# Fitting a helical minibinder to a colicin transporter

The surface covered by the binder combined a patch of β-sheet, bearing aromatic and charged side chains, with neighboring loops rich in aspartate and glutamate. It belonged to a protein described as a colicin transporter, of which the sequence may represent one domain.

Target sequence: MFLWISGFLKGDVEDDSLKYELTVRPQFEALVMGCLGWKSLDESADGEWLLTDEQVQQIAIALNERLPTELDLFIGVRE

Starting binder, a minibinder of 90 residues: SMVQAMRRFILANLRKVVKSRIDEVEEKIAGLEEGDERYRKYKALLKRLEKLLDRLREIRKEEEISDELFEEILRIEAEYRRIVREINAV

Folding the sequences together gives this model.
Amino acid sequence: MFLWISGFLKGDVEDDSLKYELTVRPQFEALVMGCLGWKSLDESADGEWLLTDEQVQQIAIALNERLPTELDLFIGVRE
Amino acid sequence: SMVQAMRRFILANLRKVVKSRIDEVEEKIAGLEEGDERYRKYKALLKRLEKLLDRLREIRKEEEISDELFEEILRIEAEYRRIVREINAV
């Protein structure tokens, strides 16, 4: 199981294609889970969650990544 | 109205998460040979996801999301969650 981030155009627009994706490397999983308040990957394995602007900022810092803030970003667990 | 905006937000988010799972299942299929038993299981799940996405895209085209349409969106979400559990069990 691993964390991954997906990005889509904001709002209720016709284009619902994936615009961005990022697989969270294993060494950053604990930091990212801390930003979300998650204790284990199993707790959240059954869905995908829209990140708040604050969560996006915190995760960007934790990953030392530029996350596209113009998109709706979701985080989920994949196998 | 605020009710319509909320319903549009829920619809848009559901469309996005369903699309994300379609992409995941397509990637899993691409890594399998057609003779693999998992190939058939993922293909069946993919068809179910595609039907959900098609219906969500049709609902999006309505000028207003009626109570009946919103109830249908909630039923689609429930089916989506069942499909996700089945994906994880393959």

All structures and binding outcomes described here were computed, and none was measured. Each mutant was made from the current lead, the best design at that point, and compared with it.

The binder's first helix lay across the target's Phe8 and Phe74, reaching the acidic loop from Asp12 to Asp16 on one side and Arg78 and Glu79 on the other. The second helix also met that loop, while the third touched the target's Asp46.

## The acidic loop and its surroundings

The first mutant changed aspartate 23 to arginine and arginine 57 to tryptophan. The binder's Asp23 had only grazed the target's Leu18 and Arg78, while Arg57 formed a salt bridge with the target's Asp16. The mutant's affinity was estimated to be close to that of the starting design, which remained the lead. Arg23 rested against the target's Leu18, and Trp57 against its Glu14. The binder's Lys19 now paired with Asp16, perhaps compensating for the lost bridge.

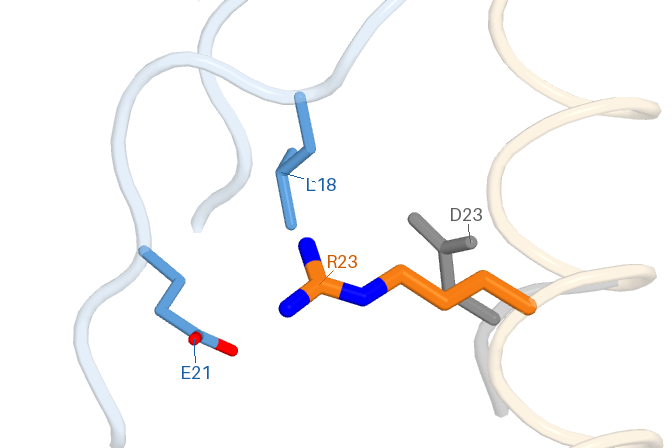
Aspartate 23 to arginine near the target's Leu18 and Glu21, with the old side chain in gray, the new one in orange and target residues in blue. These views use one predicted model apiece and draw its polar contacts as dashes; some don't hold up in repeat predictions, and the text doesn't count them.

Next came alanine 12 to glutamine with lysine 19 to glutamate. These binder residues had lain against the target's Asp12 and Phe8, respectively. When the pair was modeled, the complex was greatly destabilized, and the lead was kept. No reliable binding arrangement emerged. Glutamine may have crowded the loop, or glutamate may have been repelled by the acidic surface, but the effects could not be separated.

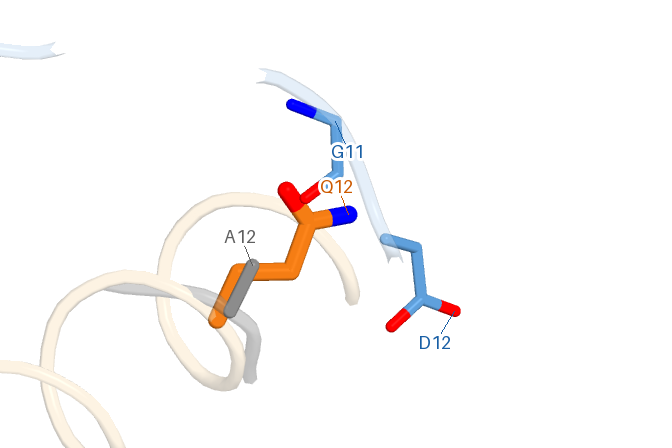
Alanine 12 to glutamine beside the target's Gly11 and Asp12.

The binder's methyl group against the target's Asp12 was then replaced on its own, by mutating alanine 12 to tyrosine. With this mutation, binding was predicted to weaken, and it was not retained. Tyr12 lay against the target's Gly11 and hydrogen bonded to Asp72 and the Leu9 backbone. However, the binder's Arg8 lost its salt bridge to the target's Asp12, and Arg15 lost its bond to the target's Glu14 backbone. The ring apparently made its contacts at its neighbors' expense.

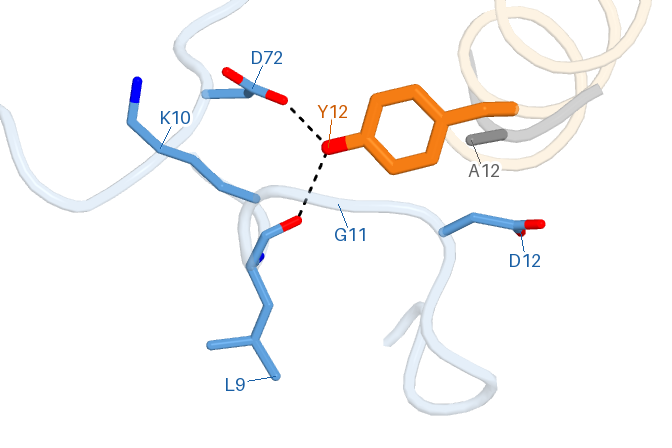
Alanine 12 to tyrosine among the target's Leu9, Gly11, Asp12 and Asp72.

Another mutant combined glutamate 27 to glutamine with arginine 57 to lysine. The binder's Glu27 had paired with the target's Arg78 while sitting near the like charge of Glu21, and Arg57 had paired with the target's Asp16. The computed outcome was an essentially unchanged complex, so the lead stood. Lys57 preserved the salt bridge, whereas Gln27 made no lasting contact. Removing an attraction and a repulsion together may have had little net effect.

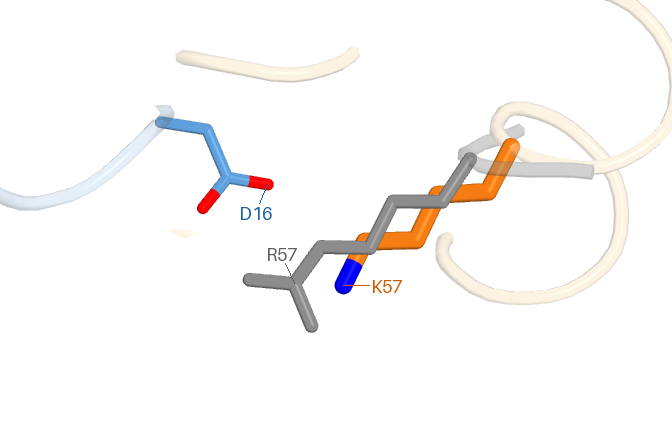
Arginine 57 to lysine opposite the target's Asp16.

## The target's C-terminal edge and aromatic patch

Lysine 28 to tyrosine was paired with asparagine 88 to histidine. The binder's Lys28 had hydrogen bonded to the backbone of the target's Glu79, and Asn88 had just brushed that residue and Ala45. The estimated affinity was higher than the starting design's, and this mutant became the current lead. Tyr28 kept the backbone bond. His88 settled against the target's Ala45, Arg78 and Glu79, hydrogen bonding to Glu79 and the Ala45 backbone. A ring able both to pack and to hydrogen bond plausibly suited this edge, although neither mutation was tested alone.

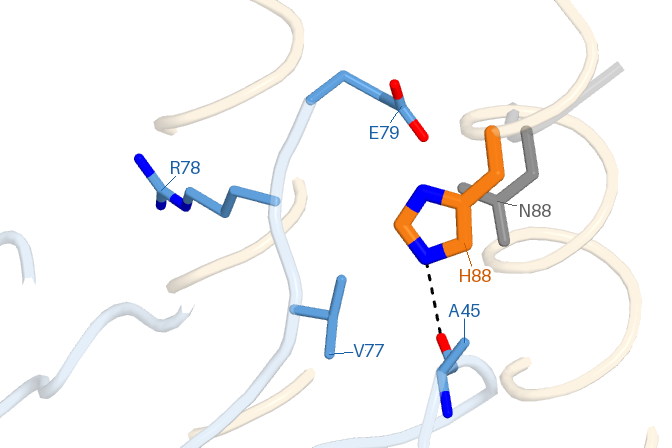
Asparagine 88 to histidine beside the target's Ala45, Val77, Arg78 and Glu79.

The following mutant changed lysine 16 to leucine and arginine 60 to leucine. The binder's Lys16 had lain across the target's Phe8 and Phe74, paired with Asp72 and hydrogen bonded to the backbones of Leu9 and Gly11. Arg60 had covered the target's Asp12 through Glu14, holding Asp12 by a salt bridge and a backbone bond. Modeling the leucines strongly destabilized the complex, and both were discarded. Leu16 still touched the aromatic rings, but Leu60 scarcely reached the loop. The likely cost was the loss of polar bonds, which hydrocarbon side chains cannot supply.

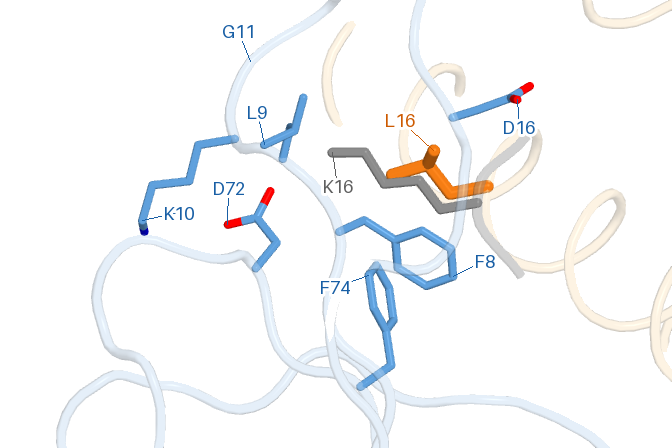
Lysine 16 to leucine among the target's Phe8, Leu9, Gly11, Asp72 and Phe74.

Arginine 21 to leucine altered a binder residue that had formed a salt bridge with the target's Glu48 and a hydrogen bond to its Val77 backbone. Once leucine was introduced, binding was predicted to improve, and the mutation joined the lead. Leu21 itself had no persistent contact with the target. Instead, the third helix changed partners: the binder's Tyr80 and Arg81 bonded to the Glu48 backbone and Val84 met the target's Gly47, while Arg81 and Arg85 gave up salt bridges to the target's Asp46. Removing the long arginine may have let this helix seat more favorably.

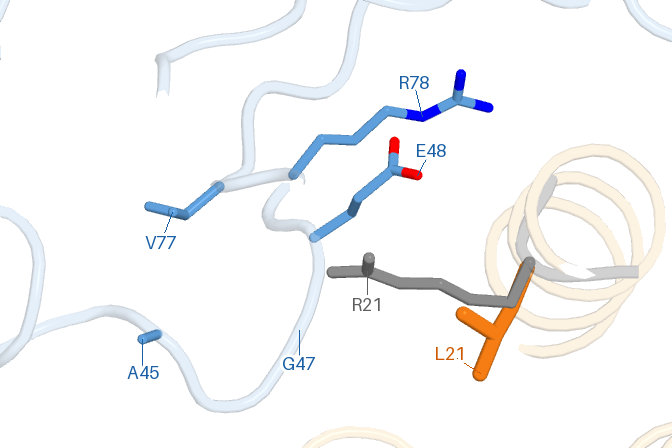
Arginine 21 to leucine near the target's Gly47, Glu48, Val77 and Arg78.

## Contacts around the target's Asp12, Arg78 and Phe74

In the lead, the binder's Ala12 still rested on the target's Asp12, and the next mutation was alanine 12 to tryptophan. The predicted result was a much less stable complex, and alanine stayed. Trp12 touched the target's Gly11 and Asp12, but the binder's Arg8 and Arg15 lost some of their hold on the loop, as they had with tyrosine. Every larger residue tried here had fared poorly, suggesting that the helix needed to lie close to the loop.

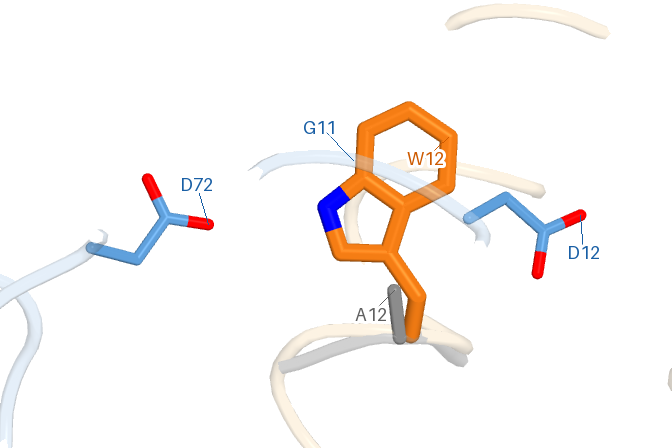
Alanine 12 to tryptophan beside the target's Gly11, Asp12 and Asp72.

Glutamate 24 to asparagine changed a binder residue that had both packed against the target's Arg78 and formed a salt bridge with it. The variant's affinity was estimated to be lower than the current lead's, and it was set aside. Asn24 still touched Arg78 but could not pair with its charge. The binder's Tyr28 and Arg81 also lost bonds to the target's backbone, so the cost may have extended beyond the salt bridge.

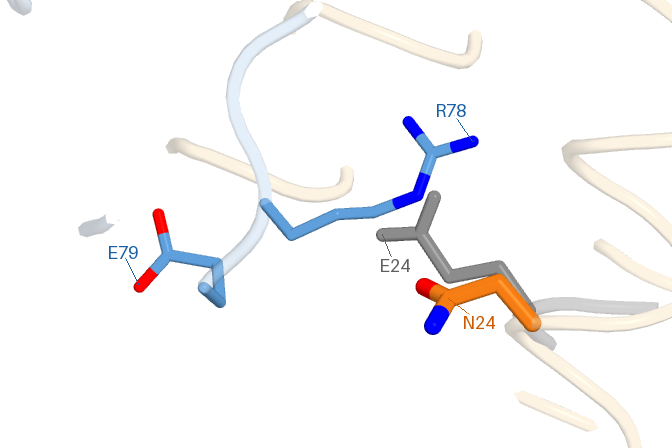
Glutamate 24 to asparagine near the target's Arg78 and Glu79.

Arginine 60 to histidine was then combined with valine 84 to lysine. The binder's Arg60 had spanned the target's Asp12 through Glu14, and Val84 had lain against the target's Asp46 and Gly47. In the model, the stability of the complex was about the same, leaving the lead in place. His60 reached only Asp12 but still hydrogen bonded to it. Lys84 kept valine's contacts and added a bond to the target's Val77 backbone, while the binder's Arg81 and Arg85 regained their bridges to Asp46. Gains and losses may have balanced.

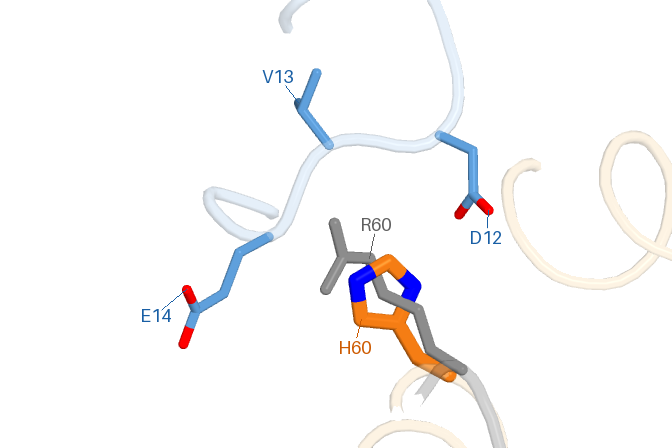
Arginine 60 to histidine beside the target's Asp12, Val13 and Glu14.

The binder's Asn13 had rested on the target's Phe74, and the next mutant changed asparagine 13 to serine. With serine in place, binding was expected to weaken, so asparagine was kept. Ser13 still touched Phe74, and the contacts offered no clear explanation. The shorter side chain may simply have covered the ring less well.

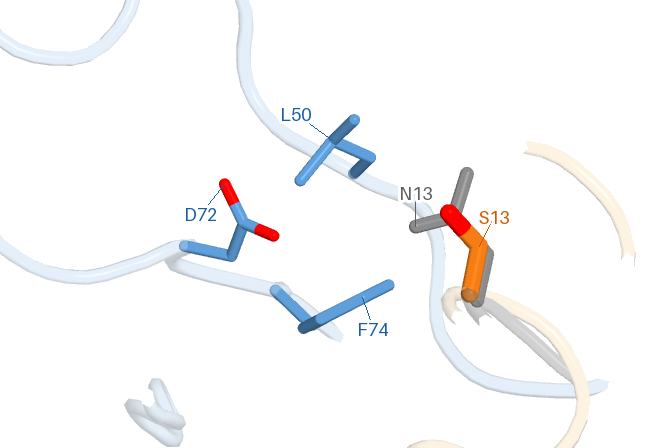
Asparagine 13 to serine near the target's Leu50, Asp72 and Phe74.

Arginine 15 to lysine was tested with lysine 16 to proline. The binder's Arg15 had formed salt bridges with the target's Asp12 and Asp16 and bonded to the backbones of Val13 and Glu14, while Lys16 had linked the target's aromatic patch, loop backbone and Asp72. The calculated outcome was severe destabilization, and the lead was unchanged. The mutant could not be placed on the target with confidence. Proline was the more likely cause, since it lacks lysine's charge and reach and tends to disrupt helices.

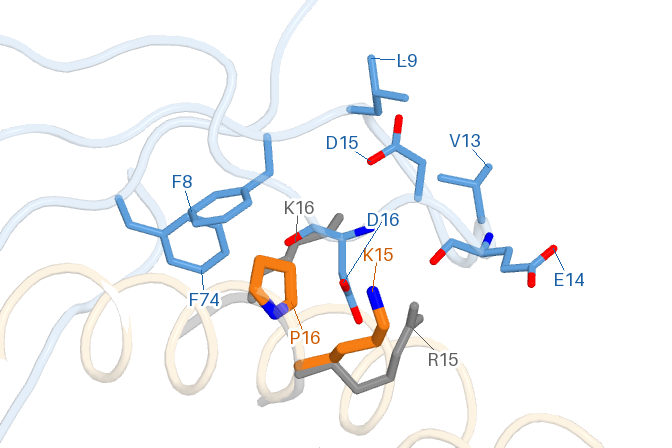
Arginine 15 to lysine and lysine 16 to proline, laid onto the earlier design's pose, near the target's Phe8, Glu14, Asp16 and Phe74.

## The two loops and the sheet between them

Glutamate 24 to asparagine appeared again, now with valine 84 to alanine. In the lead, the binder's Glu24 paired with the target's Arg78, and Val84 touched the target's Asp46 and Gly47. This mutant's estimated affinity exceeded the current lead's, and both mutations were carried forward. Asn24 packed against the target's Trp4 as well as Arg78, and Ala84 touched only Asp46. The binder's Arg85 now lay against the target's Ala45 and bonded to the backbones of Asp42 and Glu43. Because Asn24 alone had been unfavorable, the gain depended on Ala84, by itself or in combination. The smaller residue may have let the third helix settle differently.

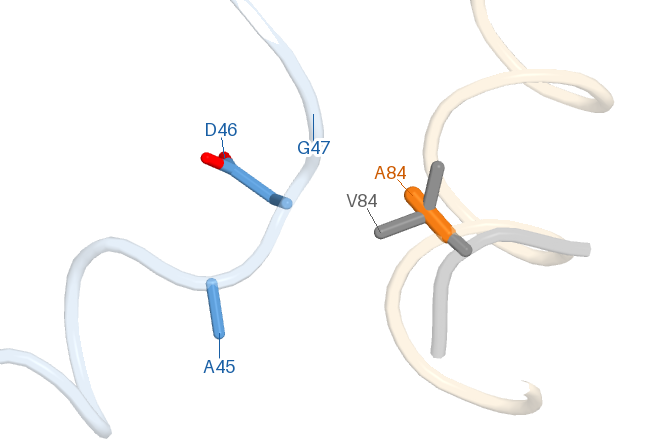
Valine 84 to alanine beside the target's Ala45, Asp46 and Gly47.

The next mutant joined arginine 15 to lysine with asparagine 24 to isoleucine. The binder's Arg15 had held the target's acidic loop through side chains and backbone, and Asn24 had touched the target's Trp4 and Arg78. When these mutations were modeled, stability was little affected, and neither was adopted. Ile24 kept the same partners, while Lys15 retained only the bridge to the target's Asp16. Tolerance of lysine here strengthened the case against proline in the earlier pair.

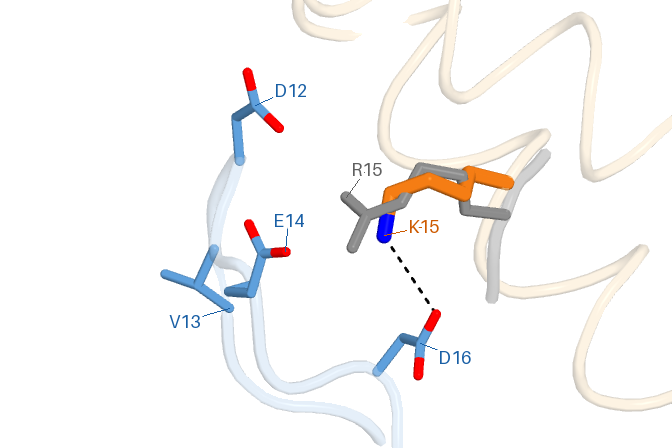
Arginine 15 to lysine beside the target's Asp12, Val13, Glu14 and Asp16.

Lysine 16 to phenylalanine was paired with arginine 57 to asparagine. The binder's Lys16 had crossed the target's Phe8 and Phe74 to reach Asp72 and the loop backbone, and Arg57 had paired with the target's Asp16. With both introduced, binding was predicted to weaken sharply, and the lead stood. The model gave no dependable bound structure. Since position 57 had tolerated other residues, losing Lys16 was the more probable cause: phenylalanine could match the aromatic patch but not its polar border.

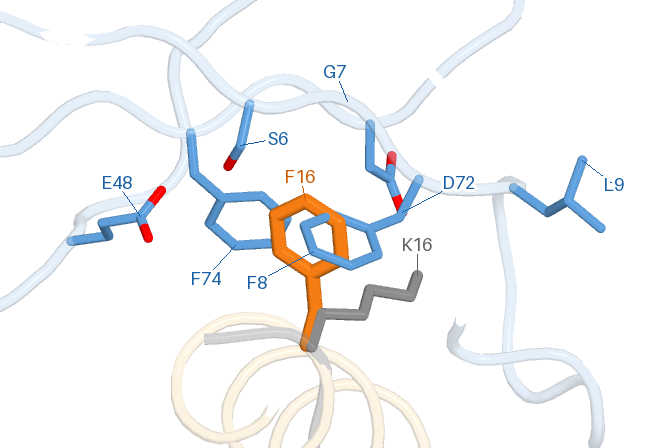
Lysine 16 to phenylalanine, laid onto the earlier design's pose, near the target's Phe8, Leu9, Asp72 and Phe74.

Arginine 15 to phenylalanine was combined with serine 20 to alanine. The binder's Arg15 had bridged the target's Asp12 and Asp16, while Ser20 touched the target's Phe8 and hydrogen bonded to Glu48. The computed effect was a large loss of stability, and the pair was dropped. How this mutant would sit on the target remained uncertain. Unlike lysine, phenylalanine offered the acidic loop no positive charge, although the missing serine hydroxyl could also have contributed.

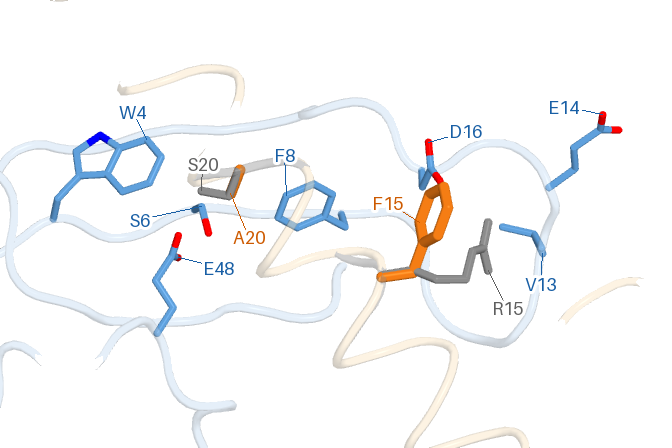
Arginine 15 to phenylalanine and serine 20 to alanine, laid onto the earlier design's pose, near the target's Phe8, Glu14, Asp16 and Glu48.

Phenylalanine 9 to tyrosine added a hydroxyl to a binder ring that had rested on the target's Leu50. The estimated affinity stayed near that of the current lead, which was retained. Tyr9 made the same contact, and its hydroxyl found no partner on the target, suggesting that the ring did the work.

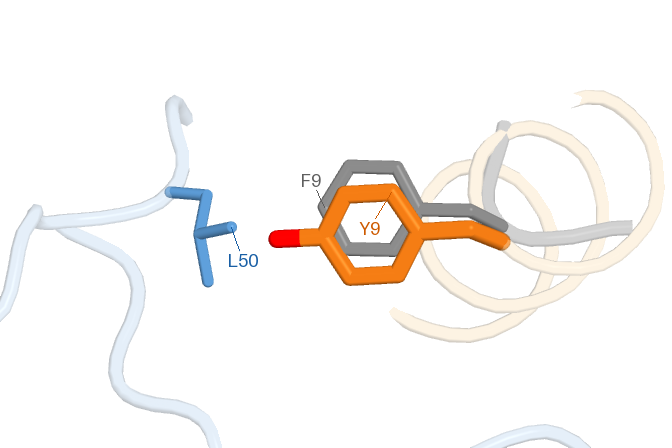
Phenylalanine 9 to tyrosine against the target's Leu50.

## The interface as a whole

The best design carried five mutations: arginine 21 to leucine, glutamate 24 to asparagine, lysine 28 to tyrosine, valine 84 to alanine and asparagine 88 to histidine. It was predicted to bind far better than the starting design, with a confidently modeled interface.

Final binder sequence: SMVQAMRRFILANLRKVVKSLIDNVEEYIAGLEEGDERYRKYKALLKRLEKLLDRLREIRKEEEISDELFEEILRIEAEYRRIAREIHAV

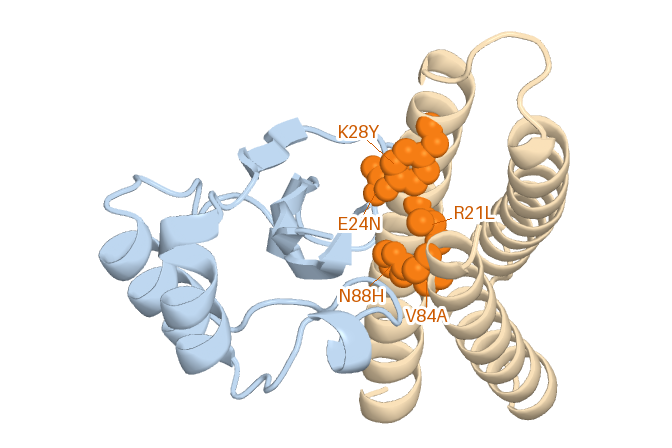
The final complex, with the target in pale blue, the binder in pale orange and side chains that differ from the start as orange spheres.

At the center of the interface, the predictions favored lysine at binder position 16, whose hydrocarbon stem covered the target's Phe8 and Phe74 while its amino group reached Asp72 and the loop backbone. Every mutant lacking it fared much worse, though each carried a second mutation. Nearby, they favored a positive side chain at binder position 15, a small one at 12, asparagine over serine at 13 and an aromatic ring at 9. The binder's Arg57 and Arg60 supported the acidic loop but allowed some substitution.

Toward the target's Asp46 loop and C-terminus, the models favored packing and backbone hydrogen bonds, even at the expense of salt bridges. The preferred binder had leucine at 21, Tyr28 together with His88, and Ala84 together with Asn24, with Tyr80, Arg81 and Arg85 bonding to the target's backbone. The predictions argued against bulk at binder position 12, against replacing Lys16 with a nonpolar residue or proline, and against stripping positive charge from the face that met the acidic loop.